How can a small protein grip a surface that is oily in one place and charged right beside it? This site on a Pseudomonas protein, the regulator of the alpha-pore-forming tripartite toxin MakABE, poses that problem: its strands display hydrophobic side chains, while the neighboring loops offer acids, aromatic rings and backbone groups.

The target sequence is: MSSISALIVIDTDGALASGSAMDNAYLVDTKGYLGSWGEGTSTLNTVCQDGQVVIWSIAALNPNADVAITGFLGEMVSSGICRPSTNGPQGDQLWSGLVQSRQQFACFAYTVTLSVAGKSMSLNSSLKIA

The starting binder, an 80-residue minibinder, is: MTAVEKSFDELAKKLKELLAKATPKQKRAIIGIGKKILPVPSPFKGAENEEDREKFEKKYKGSSKGFKKLLDKLEKYINQ

Folding the sequences together gives this model.
């Protein structure tokens, strides 16, 4: 069973100055170039399939800045399609969830909540189950 | 070669230059971006016809702009 890795890259200085992660985040995943949409932007549509595991990680452009994923919410979570959890205390920057299509082959929005140098911020993205 | 395709080639060259200057910690922070750009220098390389090339152009126009902003910011941090 394959997995998909999604990476959130944050410009923490820009995010703190503006109060928003939206113009200061750059997302990519390991899905092929023909799959996912919005790579290099703050709104990523990851194309996945039932039974795949999606793994989210986060990194800061300033290597001395503290960033973390703090949670997931939105349609993807509430519908039971994917409910990511962390891989333990040291893995706070690594979250994973199993994709369970529940016979729904659609696009499911989610909000990823972040800590950016101690400030709460969020990004909105989506999973598309093909 | 389309404008977006040329932009991705230029982004790959820029990224290689920046990674040569980056510390190991900085490299780790952006490794996923590099994997997307460097090993496949153009997402258009698999296009087999003009229709596919137009589809890729539309799909990656926003991405090329986003990656450019990212690399400009990375350059700022590397040059600090």
């Amino acid at each position: 069973m394959s997995s998909i890795s999604a990476l959130i890259v944050i410009d923490t200085d820009g995010a703190l100055a503006s109060g928003s992660a939206m113009d200061n985040a750059y997302l990519v995943d390991t899905k092929g170039y023909l799959g996912s949409w919005g790579e290099g932007t703050s709104t990523l549509n990851t194309v996945c399939q039932d039974g795949q595991v999606v793994i989210w990680s986060i990194a800061a452009l300033n290597p001395n800045a503290d960033v973390a994923i703090t949670g997931f919410l939105g349609e993807m979570v509430s519908s039971g399609i994917c409910r990511p959890s962390t891989n333990g205390p040291q893995g706070d920057q690594l979250w994973s969830g199993l994709v369970q299509s529940r016979q729904q082959f659609a696009c499911f929005a989610y909000t990823v909540t972040l800590s950016v140098a101690g400030k709460s911020m969020s990004l909105n993205s989506s999973l598309k189950i093909a | 070669m389309t404008a977006v395709e040329k932009s991705f080639d230029e982004l790959a060259k820029k990224l290689k230059e920046l990674l040569a200057k980056a510390t190991p910690k900085q490299k780790r922070a952006i490794i996923g971006i590099g994997k997307k750009i460097l090993p496949v220098p153009s997402p258009f390389k698999g296009a087999e016809n003009e229709e596919d090339r137009e589809k890729f152009e539309k799909k990656y126009k926003g991405s090329s702009k986003g990656f450019k902003k990212l690399l400009d910011k990375l350059e700022k941090y590397i040059n600090q």

The binder meets the target through its second and third helices, and each mutant is built from the best design so far, the current lead. Every structure and binding outcome here comes from computation, not experiment.

## Mutant 1: L70K and K73R

If L70K and K73R are made in helix 3, would you expect a stronger or weaker binder? Much weaker, by prediction. Binder L70 normally rests on target Y26 and L61, while K73 forms a salt bridge with target D11 and hydrogen bonds to D23, N24 and Y26. The mutant has no reliable modelled position on the target. A charge in the oily patch could be responsible, as could arginine's bulkier tip.

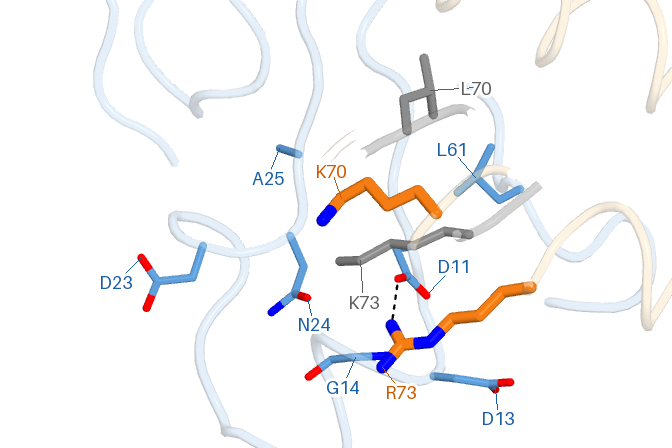
L70K and K73R near target D11, N24 and L61, with old side chains gray, new ones orange and target residues blue. Only one of the repeated predictions is pictured each time, with dashes for its possible hydrogen bonds; some don't hold up in repeat predictions, and the text doesn't count them.

## Mutant 2: I33V

True or false: I33V would cost the binder some of its binding? False; predicted binding improves, and this becomes the current lead. In helix 2, isoleucine touches target V9 and V28, whereas valine keeps only V28. Binder L70 meanwhile shifts from target L61 to V9. The smaller side chain may let the helices settle more comfortably, though the contacts alone do not explain the gain.

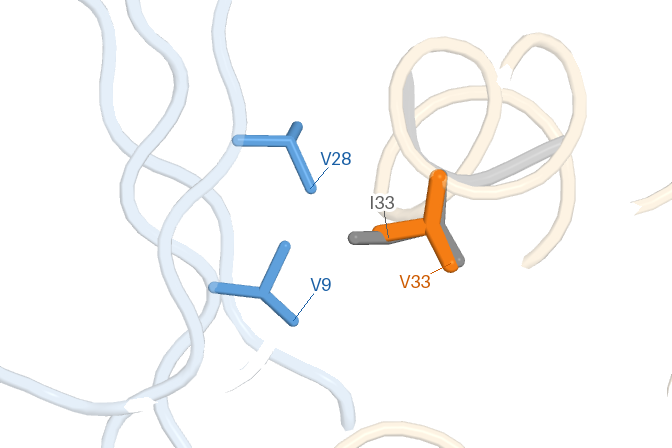
I33V beside target V9 and V28.

## Mutant 3: P41I and F67L

Is the pair P41I and F67L neutral for binding? No, it is predicted to be very detrimental, and no trustworthy complex emerges. In the current lead, binder P41 lies against target Y33, and F67 covers target V28, E39 and G40. Leucine lacks that broad ring, and replacing proline may reshape helix 2. Either could account for the loss.

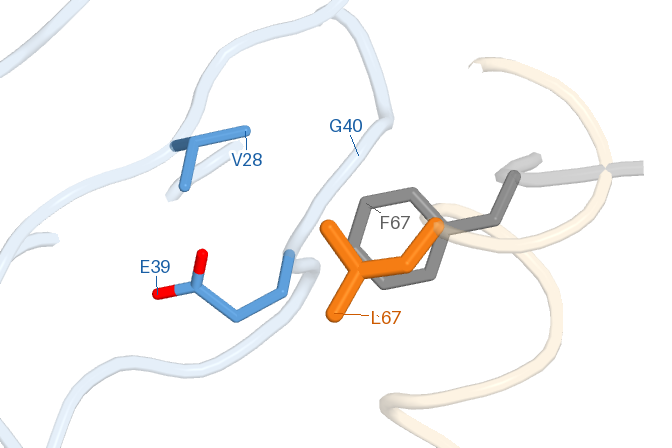
F67L near target V28, E39 and G40.

## Mutant 4: I30H and P43K

How would you rate I30H with P43K, both in helix 2? Most likely harmful, according to the model. Binder H30 leans on target L61, which isoleucine only grazes, and K43 keeps proline's contact with target Y33. Elsewhere, binder V33 leaves target V28, and binder K59 and Y60 lose hydrogen bonds to the target backbone. These more polar residues may disturb the wider fit.

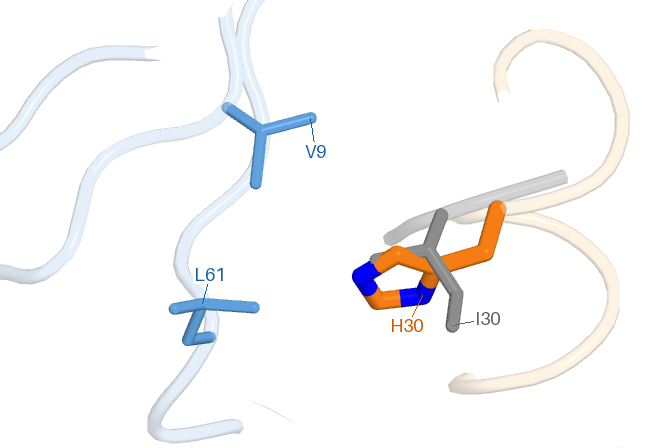
I30H beside target V9 and L61.

## Mutant 5: K36V

Would K36V make a stronger or weaker binder? Weaker, in the prediction. From helix 2, lysine forms a salt bridge with target E39 and hydrogen bonds to the backbone of target D29 and K31. Valine still touches target V28 and E39 but makes none of those bonds, which suggests that the charged tip matters here.

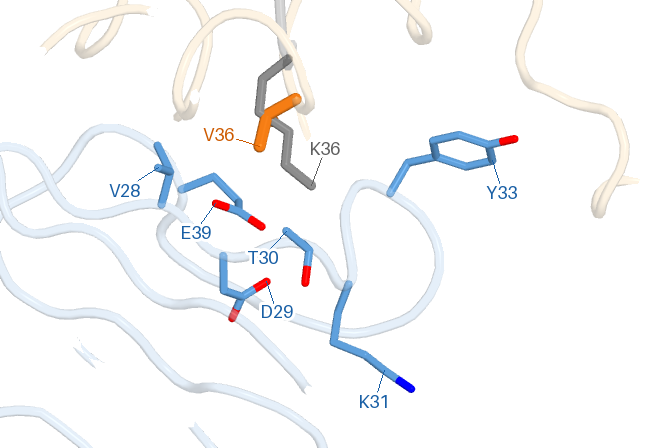
K36V among target V28, D29, K31 and E39.

## Mutant 6: A29I and P39G

True or false: A29I with P39G would sacrifice binding? False; the pair gains predicted binding and becomes the current lead. Alanine in helix 2 scarcely reaches the target, but isoleucine nestles against target V9, A59 and L61. Binder G39 gives up proline's faint contact with target Y33. Filling a hydrophobic hollow is an appealing explanation, although added flexibility from glycine could also contribute.

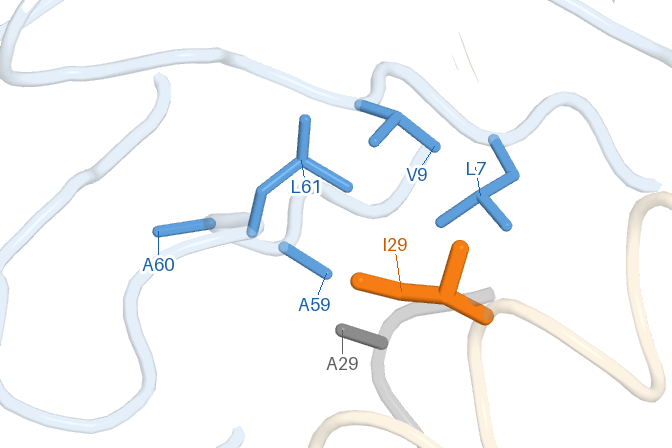
A29I facing target L7, V9, A59, A60 and L61.

## Mutant 7: G32P

Is G32P a neutral change? Yes, predicted binding is about the same, so it is set aside. Proline in helix 2 settles against target L7, which glycine only brushes. However, binder Q26 and R28 lose hydrogen bonds to the backbone of target L61 and I58, respectively. The gains and losses may cancel.

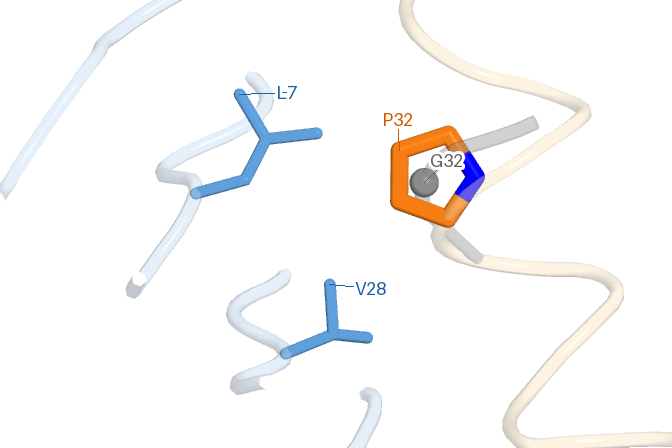
G32P beside target L7 and V28.

## Mutant 8: G32P and V40I

How would you rate G32P when V40I joins it? Most likely beneficial: predicted binding rises, and both mutations enter the current lead. Binder P32 again meets target L7. Further along helix 2, I40 reaches target E39, where valine has no lasting contact. Since G32P alone is neutral, isoleucine's extra reach probably makes the difference, at least with proline present.

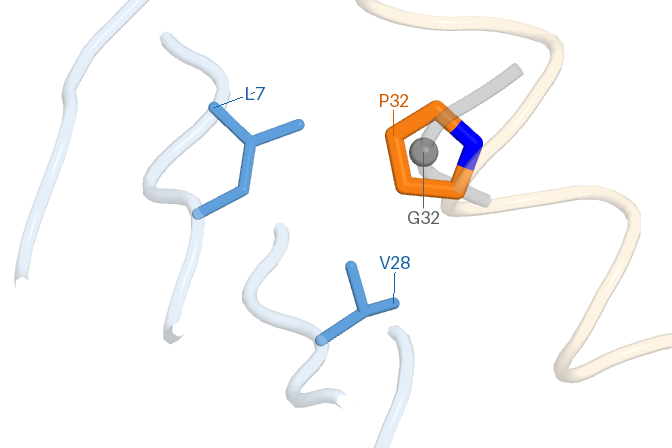
G32P near target L7 and V28.

## Mutant 9: R28A

If R28A is made, is the binder stronger or weaker? Neither; predicted binding is comparable, and the current lead stays. At this stage the helix 2 arginine merely skims target L7, and alanine does likewise. The long, charged side chain appears dispensable.

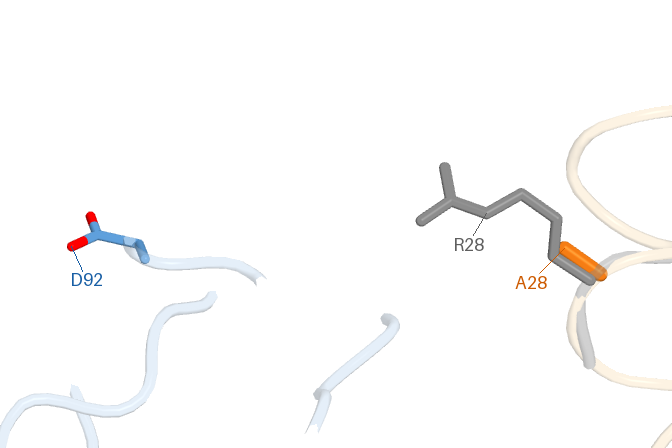
R28A shown with target D92.

## Mutant 10: S63Y and L70M

True or false: S63Y with L70M in helix 3 would cost binding? True, much predicted binding is lost. Binder S63 hydrogen bonds to the backbone of target E39; tyrosine bonds to that of target S36 instead. Methionine keeps leucine's contacts with target Y26 and L61 and adds V9. Yet binder V33 loses target V28, and K73 loses target N24, hinting that the new side chains displace useful contacts.

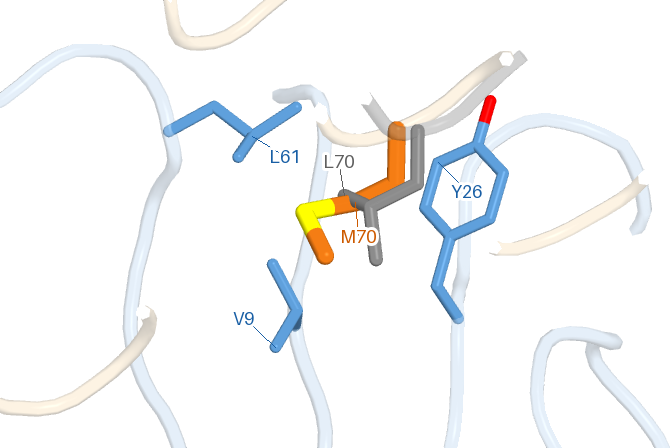
L70M beside target V9, Y26 and L61.

## Mutant 11: K35E and K69R

Are K35E and K69R together neutral? Yes, the predicted binding hardly moves, and neither is kept. In helix 2, binder K35 has no consistent partner, and glutamate only just reaches target T30. In helix 3, arginine lies on target Y26 as lysine does. Both positions seem peripheral enough to tolerate these swaps.

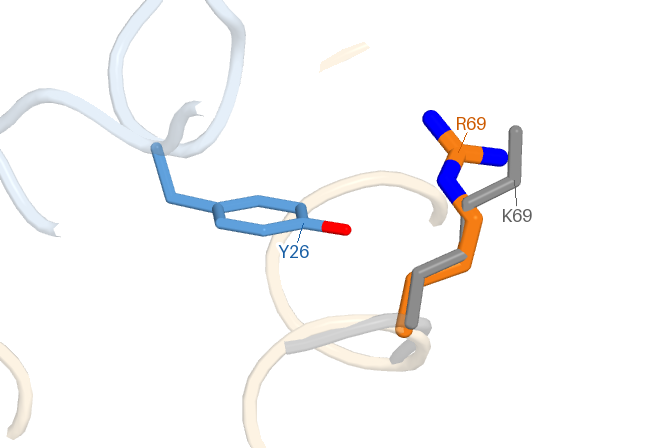
K69R beside target Y26.

## Mutant 12: G66T and K73W

How would you rate G66T with K73W in helix 3? Most likely very harmful; the model cannot place this mutant with confidence. Binder G66 lies close to target Y26 and G40, where threonine may be too large. Tryptophan also cannot reproduce lysine's salt bridge to target D11, and is poorly shaped to inherit its hydrogen bonds to N24 and Y26. The two effects cannot be separated.

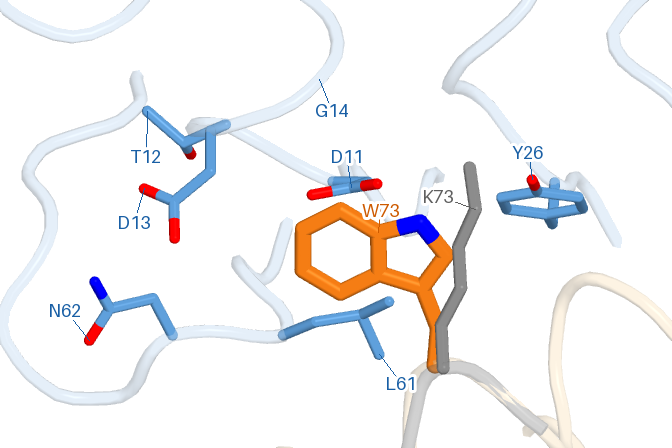
K73W laid onto the earlier design's pose, near target D11, Y26 and L61.

## Mutant 13: L70I and L74F

Would L70I with L74F give a stronger or weaker binder? Weaker, as modelled. In the current lead, both helix 3 leucines touch target L61. Phenylalanine keeps that contact, but isoleucine retains only target Y26. Binder I29 also slides from target V9 toward A60 and P63. This patch apparently depends on shape as well as oiliness.

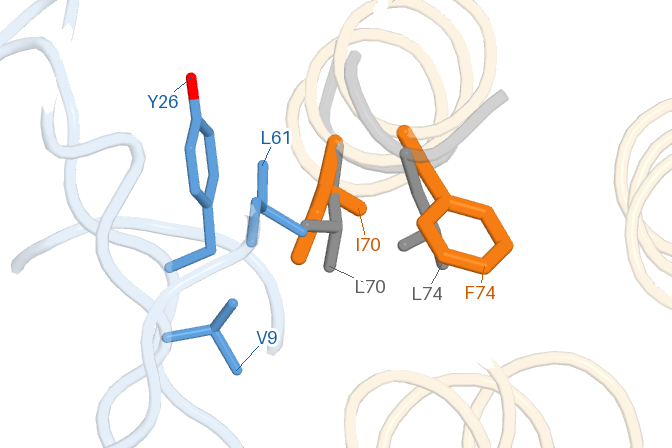
L70I and L74F near target V9, Y26 and L61.

## Mutant 14: V33Y and Y60F

True or false: V33Y with Y60F would reduce binding? True, and the predicted loss is large. Where valine touches only target V28, tyrosine spreads over V9, Y26, L27 and V28 and adds backbone hydrogen bonds. Binder F60, in helix 3, loses tyrosine's slight contact with target E39. Binder K25 also leaves target P63, and K36 stops resting on target D29. The new ring may win local contacts by wedging other parts of the interface apart.

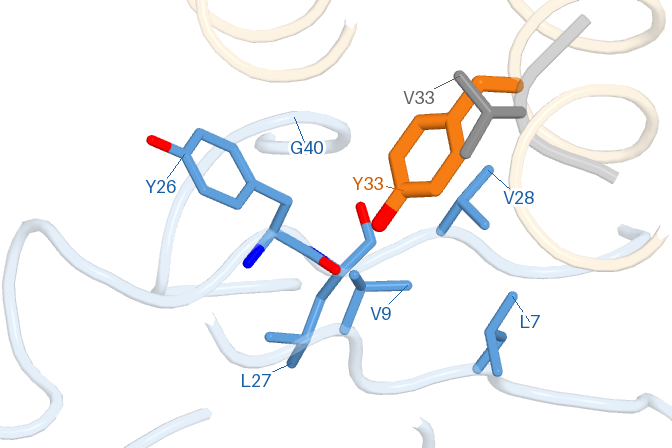
V33Y among target V9, Y26, L27 and V28.

## Mutant 15: K36Y and F67Y

Is K36Y with F67Y neutral? No, it is predicted to be detrimental. Binder Y36 lies against target G32, Y33 and E39, but forfeits lysine's backbone hydrogen bonds and its salt bridges, which in the current lead reach both D29 and E39. Binder Y67 keeps phenylalanine's contacts and adds a hydrogen bond to target E39. Given the K36V result, losing lysine is the likelier cause.

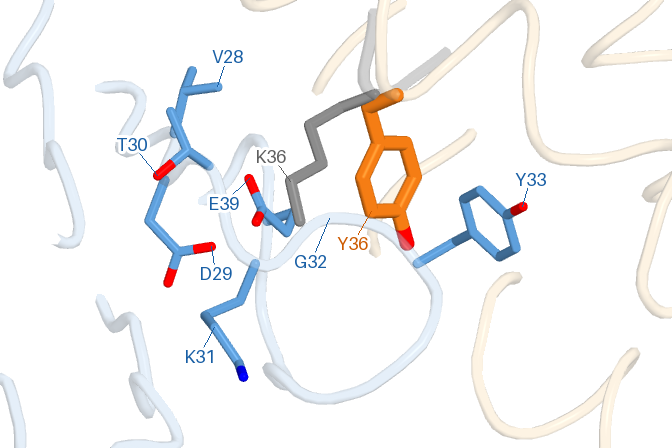
K36Y near target D29, G32, Y33 and E39.

## Mutant 16: V33F and G62V

How would you rate V33F with G62V? Most likely harmful, by the computed result. Phenylalanine extends from target V28 to V9, Y26 and L27, while binder F67 loses V28 and K25 stops resting on target P63. In helix 3, V62 only grazes target T41, just as glycine does. Crowding at binder position 33 would fit both this result and the earlier ones, though G62V may share the responsibility.

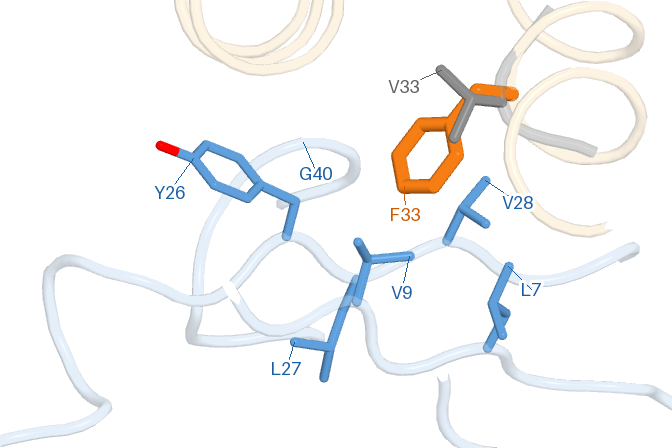
V33F among target V9, Y26, L27 and V28.

## Mutant 17: K36Y and S63R

If K36Y is paired with S63R, is the binder stronger or weaker? Far weaker, in the prediction. Tyrosine again gives up lysine's polar bonds. Binder R63 forms its own salt bridge with target E39 and touches W37, but trades serine's backbone bond to E39 for one to S36. As with the S63Y mutant, binder V33 loses target V28 and K73 loses target N24, so bulk at position 63 may shift the binder.

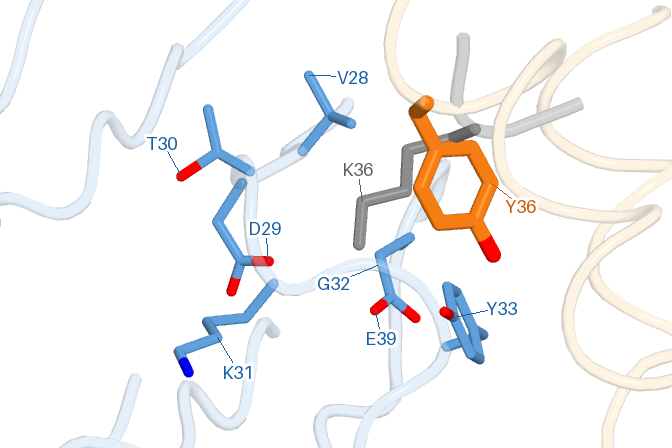
K36Y near target V28, D29, G32 and E39.

## What the target asks of a binder

The overall best is mutant 8, which carries A29I, G32P, I33V, P39G and V40I. It has a confidently modelled interface and is predicted to bind far better than the starting design.

Its sequence is: MTAVEKSFDELAKKLKELLAKATPKQKRIIIPVGKKILGIPSPFKGAENEEDREKFEKKYKGSSKGFKKLLDKLEKYINQ

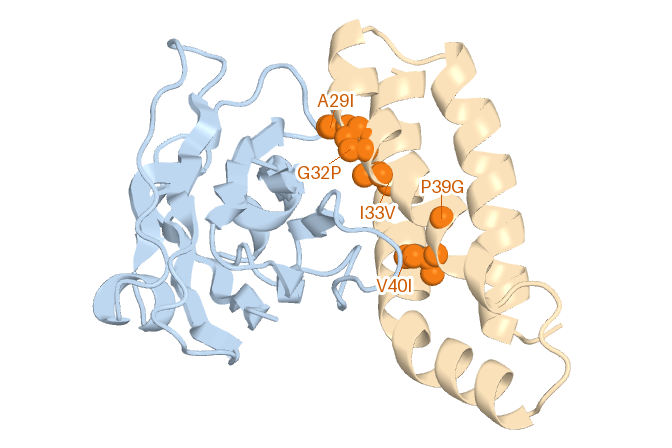
The final complex, with the target pale blue, the binder pale orange and side chains that differ from the start as orange spheres.

Over the hydrophobic patch, the predictions favor closely fitted nonpolar side chains: binder I29 against target V9, A59 and L61, a compact V33 and an aromatic F67 against target V28, and leucines at 70 and 74 against target L61. Binder I40, accompanied by P32, extends the contact to target E39.

Around that patch, they favor lysine at binder position 36 for target D29 and E39, lysine at 73 for target D11, N24 and Y26, and a small serine at 63 for the backbone of target E39. Binder K25 and Y77 also bond to target P63 and D13, respectively, but are never varied. Binder positions 28, 35 and 69 tolerate the changes tried.

The predictions argue against removing the lysine at 36 and, less certainly because those mutations come in pairs, against rings at 33, bulk at 63, or replacing F67, L70 or K73. Extra contacts seem worthwhile only when the rest of the interface can stay in place.